The target is a short-chain dehydrogenase from Bacillota, and the binder is a nanobody.

Target sequence: MPCVHEFGIIDDFDIGKDYGDYAPKKYNCITVEDDLIQELSKDLKLLKSYFHSYDRPEFGLAYYGITIIPPPSLSFFYNVVVSSSKFKSSEELIDLAAIIVQASEEQKYMIHFGV

Starting nanobody: EVQLVESGGGLVQPGGSLRLSCAASGFLFFYYSMYWVRQAPGKGLEWVATIEVSGGNKYYVDSVKGRFTISRDNAKKSLYLQMNSLRAEDTAVYYCARGSILSVRLAGSVEAIDYRGQGTLVTVSS

The site is mostly helical, spanning target residues L74 to E105. It offers nonpolar surface at Y78, V82, F87, I94, A97, A98 and V101, and charges at K88, E91, D95 and E105. The nanobody starts with CDR1 against target Y78, V101, S104 and E105, CDR2 reaching K88, and CDR3 lying along the stretch from F87 to V101. Numbering is sequential along each chain and follows no antibody scheme. All structures and binding effects described here are computed, not measured.

## Mutant 1: E52P, S54R, L102Y

Together, E52P, S54R and L102Y score below the starting design, which remains the current lead. In the start, binder E52 forms a salt bridge with target K88, S54 grazes V82, and L102 rests on A98. Proline cannot keep that bridge, but the mutant has no reliable placement and the three effects cannot be separated.

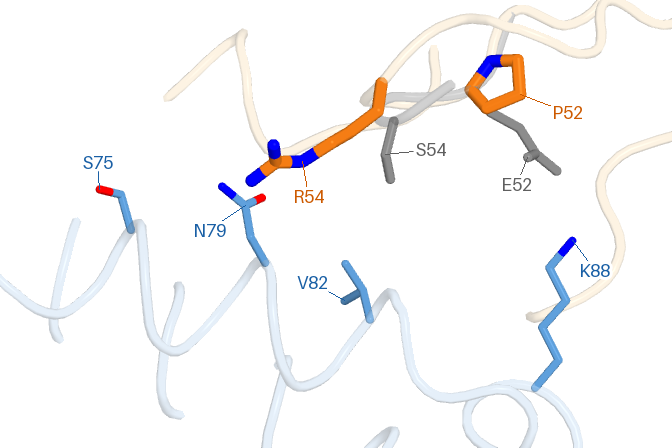
S54R and E52P laid onto the starting pose near target S75, N79, V82 and K88, with old side chains gray, new ones orange and target residues blue. Only one of the repeated predictions is pictured each time, with dashes for its possible hydrogen bonds; the text goes by what most predictions agree on, which may be fewer bonds.

## Mutant 2: F30I, G55R, L102R

The calculation favors the combination of F30I, G55R and L102R, and it becomes the current lead. In CDR3, R102 keeps the contact with target A98 and adds a salt bridge to D95. In CDR2, R55 brushes target V82, S83 and S84, where glycine made no lasting contact, while I30 in CDR1 loses the phenylalanine's contact with N79. Either arginine could be helping, but this comparison cannot assign credit.

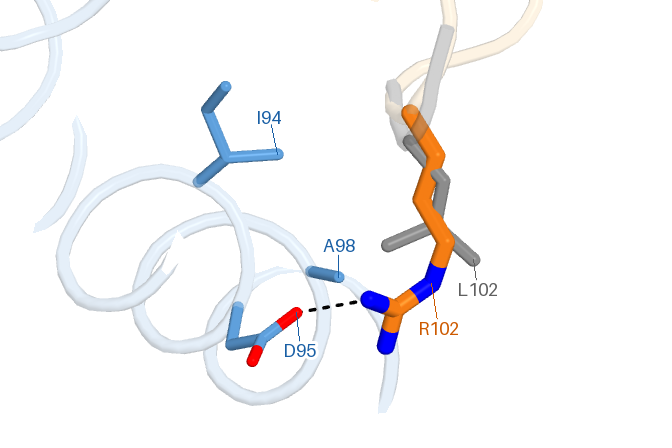
L102R beside target I94, D95 and A98.

## Mutant 3: Y31Q, S54L, R105Y

Predicted affinity falls with Y31Q, S54L and R105Y, so none is kept. In the current lead, Y31 lies against target S75, Y78, V101 and S104, and S54 against V82. Binder R105 pairs with target E91 and hydrogen-bonds to the backbone of K88 and S89. Losing the ring at 31 or the charge at 105 could be costly, though the mutant's pose is too uncertain to tell.

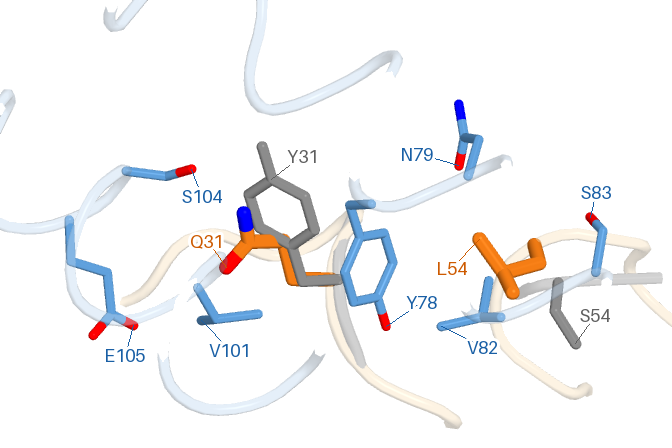
Y31Q and S54L overlaid on the earlier pose, near target Y78, V82, V101 and S104.

## Mutant 4: L28R

L28R scores about level with the current lead, and leucine stays. This CDR1 leucine sits against target S104 and E105. Arginine still contacts E105 and adds hydrogen bonds with both residues. These may only repay the cost of ordering and partly desolvating a long, charged side chain.

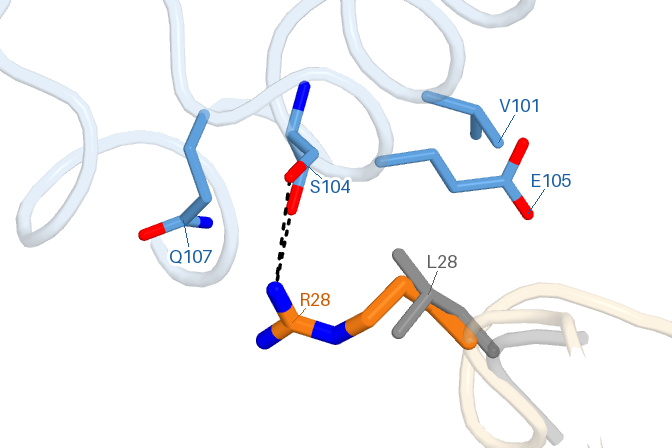
L28R with target V101, S104, E105 and Q107.

## Mutant 5: Y32K, R55T, Y59N

The mutant carrying Y32K, R55T and Y59N is expected to be a weaker binder and is set aside. Binder Y32 had covered target V101 and hydrogen-bonded to E105, whereas R55 and Y59 made only glancing contacts. Lysine could in principle pair with E105, but it lacks the ring's broad packing face. With no dependable model of the complex, that is only one possible cause.

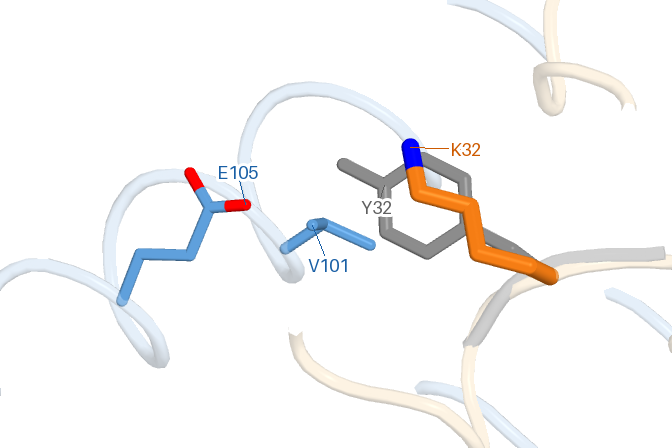
Y32K next to target V101 and E105.

## Mutant 6: S54G

S54G scores above the current lead and is carried forward. The CDR2 serine was in contact with target V82, and glycine only skims V82 and S83, so added contact does not explain the gain. Glycine may let the loop adopt a more comfortable backbone conformation beside the target.

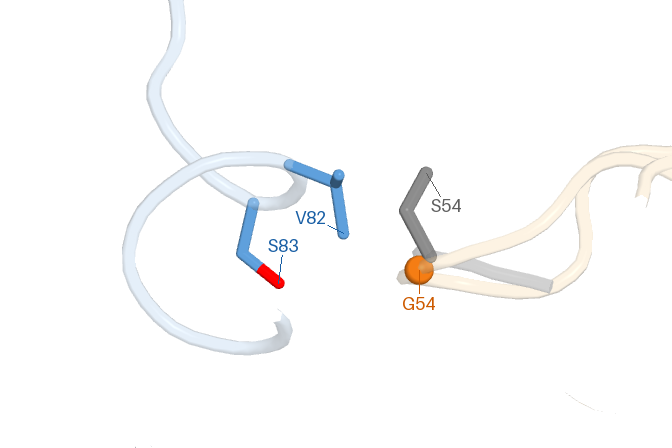
S54G near target V82 and S83.

## Mutant 7: R102L

Predicted affinity is essentially unchanged by R102L, and the current lead keeps arginine. Binder R102 lies against target I94 and forms a salt bridge with D95, while leucine makes only light contact with I94, D95 and A98. The bridge therefore seems to add little net benefit, as is common for ion pairs that compete with water.

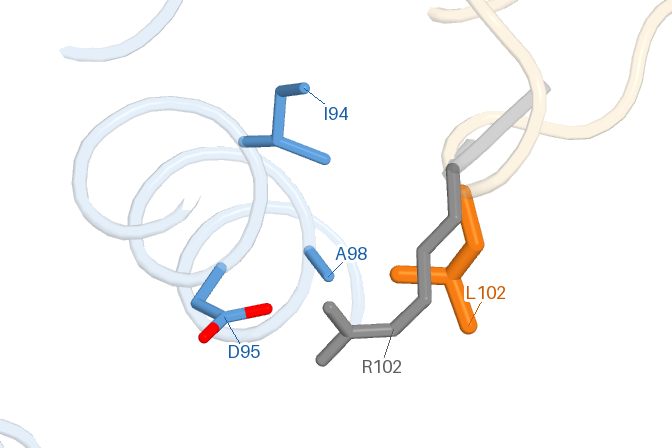
R102L facing target I94, D95 and A98.

## Mutant 8: E52D

The calculation has no clear preference for E52D, so glutamate remains. Both acids form a salt bridge from CDR2 to target K88. The flexible lysine can presumably accommodate a partner that is one methylene shorter.

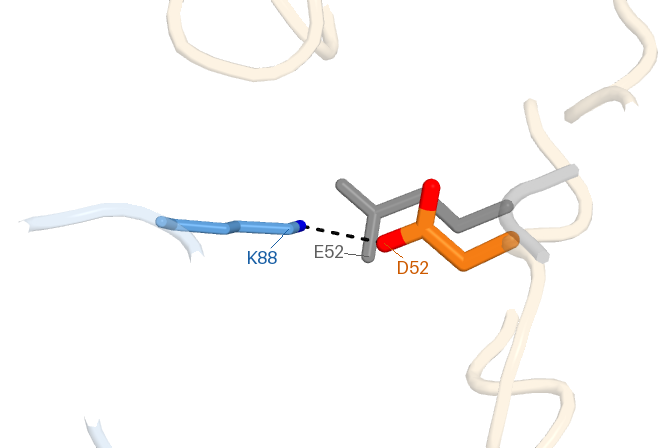
E52D opposite target K88.

## Mutant 9: I30F

With I30F, predicted affinity rises, and phenylalanine returns to the current lead. Isoleucine had no persistent contact, whereas the ring settles against target S75 and Y78. That packing may contribute, but so may removing a β-branched residue from the CDR1 loop.

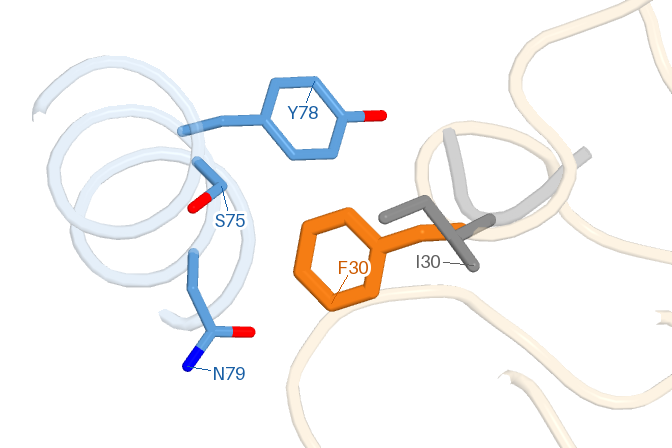
I30F alongside target S75, Y78 and N79.

## Mutant 10: Y32V

Y32V scores far below the current lead and is dropped. Tyrosine meets target V101 with its ring and E105 with a hydrogen bond, while valine holds on to neither. CDR3 also changes its footing, as binder I101 leaves target V101 for F87 and A97. A small hydrophobic residue apparently lacks both the reach and the polar tip that suit this spot.

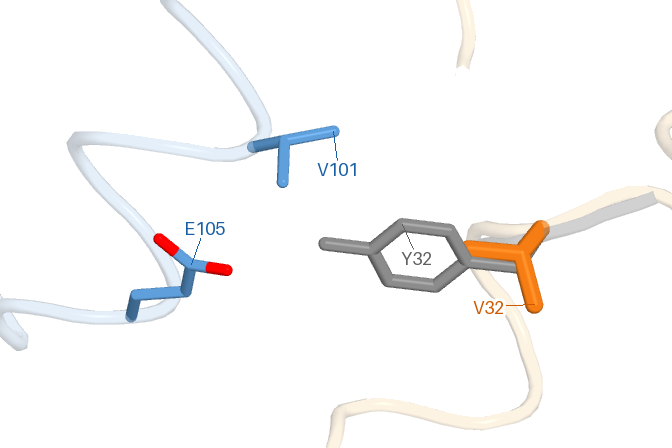
Y32V with target V101 and E105.

## Mutant 11: R55G

R55G is disfavored by the calculation, so arginine stays. In the current lead, R55 leans on target S83 and hydrogen-bonds to its backbone. Glycine offers neither interaction, and the contacts of binder F30 with target S75 and binder V53 with target V82 also disappear. Tested on its own, the arginine appears to help seat CDR2.

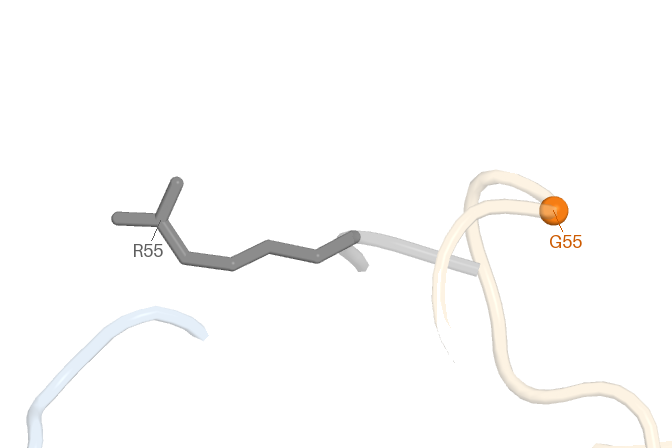
R55G with the old binder laid onto the new pose and no target residue near enough to draw.

## Mutant 12: Y31V

Y31V is expected to make a much weaker binder and is not kept. The tyrosine nestles among target S75, Y78, V101 and S104, hydrogen-bonding to S104 and the backbone of S75, while its own backbone bonds to Y78. The valine mutant cannot be placed with confidence. Its side chain is probably too short to span this helical surface, and it has no hydroxyl.

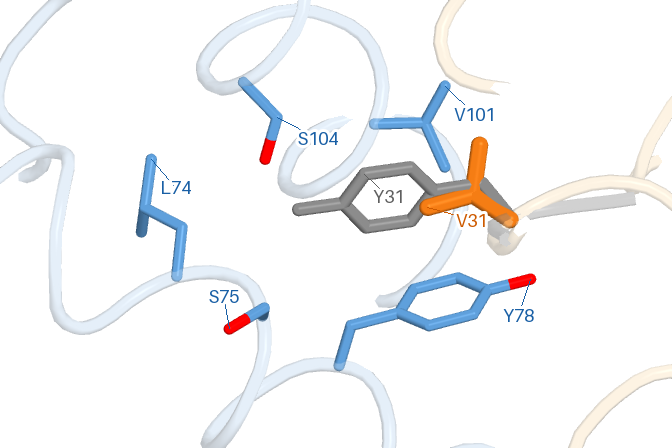
Y31V among target L74, S75, Y78, V101 and S104.

## Mutant 13: L28V, R102S, R105D

Combining L28V, R102S and R105D makes predicted affinity fall sharply, and the current lead stands. Binder L28 had rested on target S104 and E105, with R102 bridging to D95 and R105 to E91. The mutant strips both positive charges from CDR3 and puts an acid where E91's partner was. Repulsion is plausible, but no trustworthy pose emerges and no single substitution can be blamed.

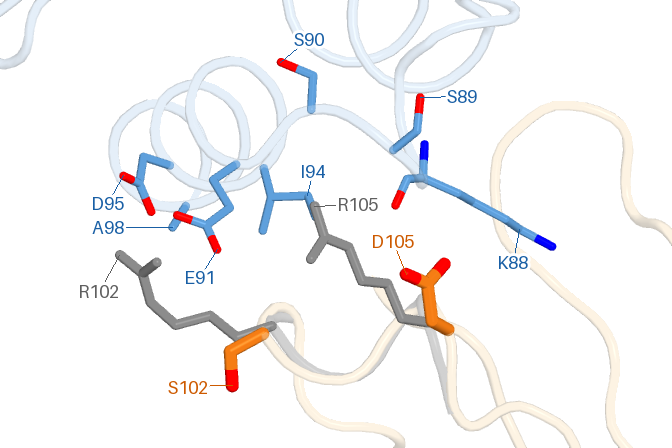
R105D and R102S near target K88, S89, E91, I94 and D95.

## Mutant 14: E52Y, V53A, R102E

The set E52Y, V53A and R102E is strongly disfavored by the calculation and goes no further. It removes the acid paired with target K88, trims a valine that touched target Y78 and V82, and gives the partner of target D95 a like charge. Any of these could hurt, and the modelled complex is too uncertain to show new contacts.

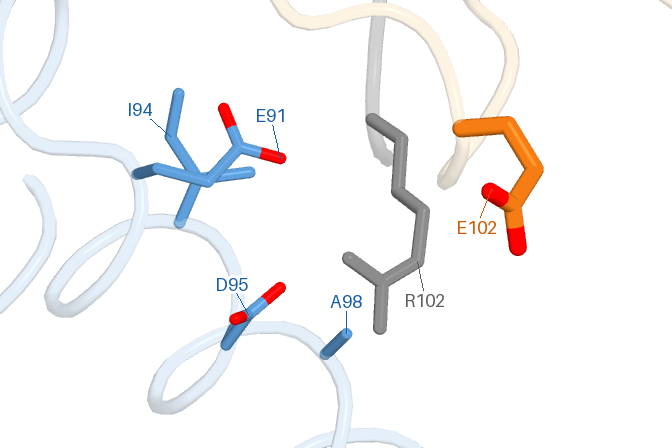
R102E superposed on the earlier pose, by target E91, I94, D95 and A98.

## Mutant 15: Y31T

Y31T scores far below the current lead, which keeps its tyrosine. Threonine retains the backbone hydrogen bond to target Y78 and still touches Y78 and V101, but it loses S75 and S104. Nearby, binder Y32 loses its bond to target E105, and binder I101 trades V101 for F87. Together with the valine result, this suggests that a small β-branched residue cannot stand in for the ring, even with a hydroxyl.

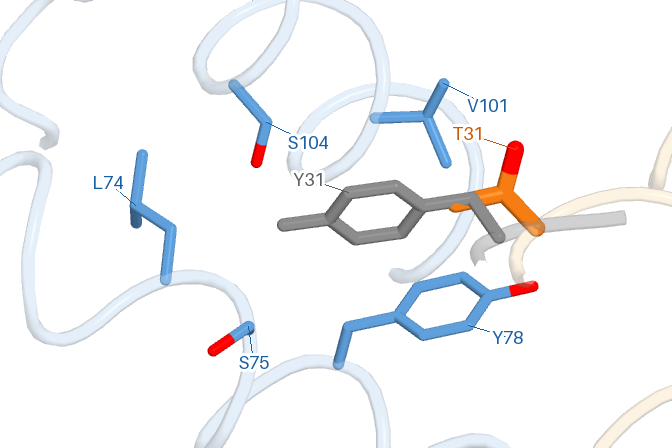
Y31T surrounded by target L74, S75, Y78, V101 and S104.

## Mutant 16: Y32I, E52K, R55I

A much weaker binder is expected from Y32I, E52K and R55I, and all three are discarded. The isoleucines cannot supply the side-chain hydrogen bonds that Y32 made to target E105 and R55 to the S83 backbone. K52, meanwhile, brings a positive charge to the position that paired with target K88. These are likely liabilities, though no pose is secure enough to check them.

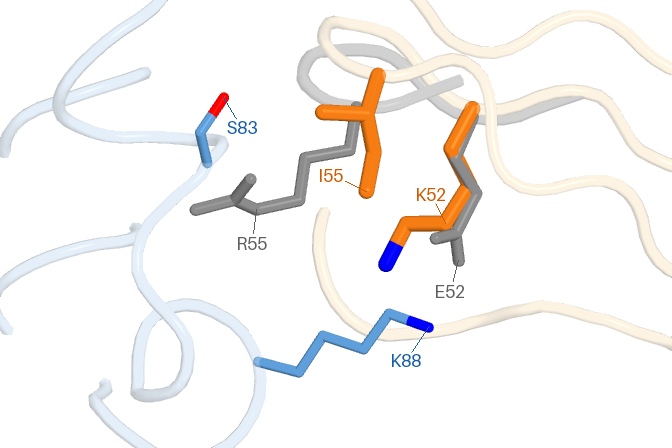
R55I and E52K laid onto the earlier pose, beside target S83 and K88.

## Mutant 17: F30S

F30S scores above the current lead and replaces it. Phenylalanine lay against target S75 and Y78, while serine has no stable contact, and elsewhere binder I101 gains target A97. The contacts at position 30 do not explain why serine ranks above phenylalanine and phenylalanine above isoleucine. The loop's own conformation or solvation may matter more here.

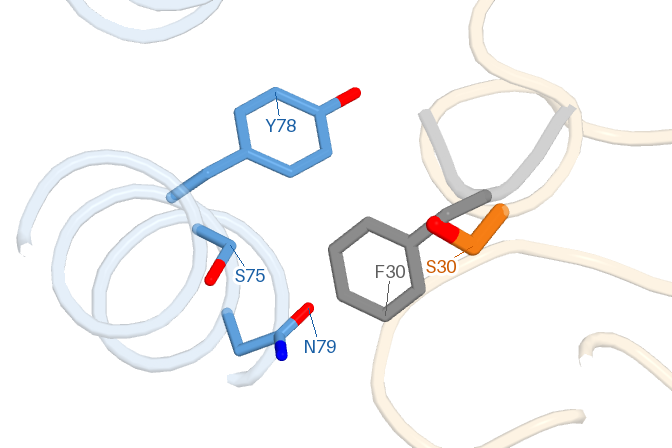
F30S near target S75, Y78 and N79.

## What the target wants from a binder

The best design overall is mutant 17, which differs from the start by F30S, S54G, G55R and L102R. It scores far above the start, and its interface is predicted with moderate confidence.

Final nanobody: EVQLVESGGGLVQPGGSLRLSCAASGFLFSYYSMYWVRQAPGKGLEWVATIEVGRGNKYYVDSVKGRFTISRDNAKKSLYLQMNSLRAEDTAVYYCARGSIRSVRLAGSVEAIDYRGQGTLVTVSS

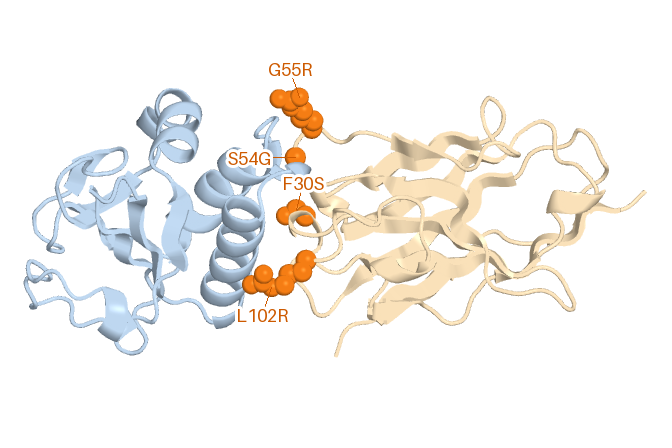
The final complex, with the target pale blue, the binder pale orange and side chains that differ from the start as orange spheres.

The predictions most clearly favor tyrosines at binder positions 31 and 32, where large rings with polar tips can reach the surface around target V101 and hydrogen-bond to S104 and E105. Small β-branched replacements are heavily penalized. Beside them, serine is the preferred residue of those tried at 30, and position 28 accepts leucine or arginine.

In CDR2, the calculation favors glycine at 54, arginine at 55 to meet the backbone of target S83, and either acid at 52 opposite K88. In CDR3, I101 and V104 cover the target's nonpolar surface and R105 pairs with E91, although none of the three is tested alone. Arginine and leucine do about equally well at 102.

The predictions also argue against a base facing target K88 or acids facing E91 and D95. That advice is less certain, because these charge reversals appear only alongside other substitutions.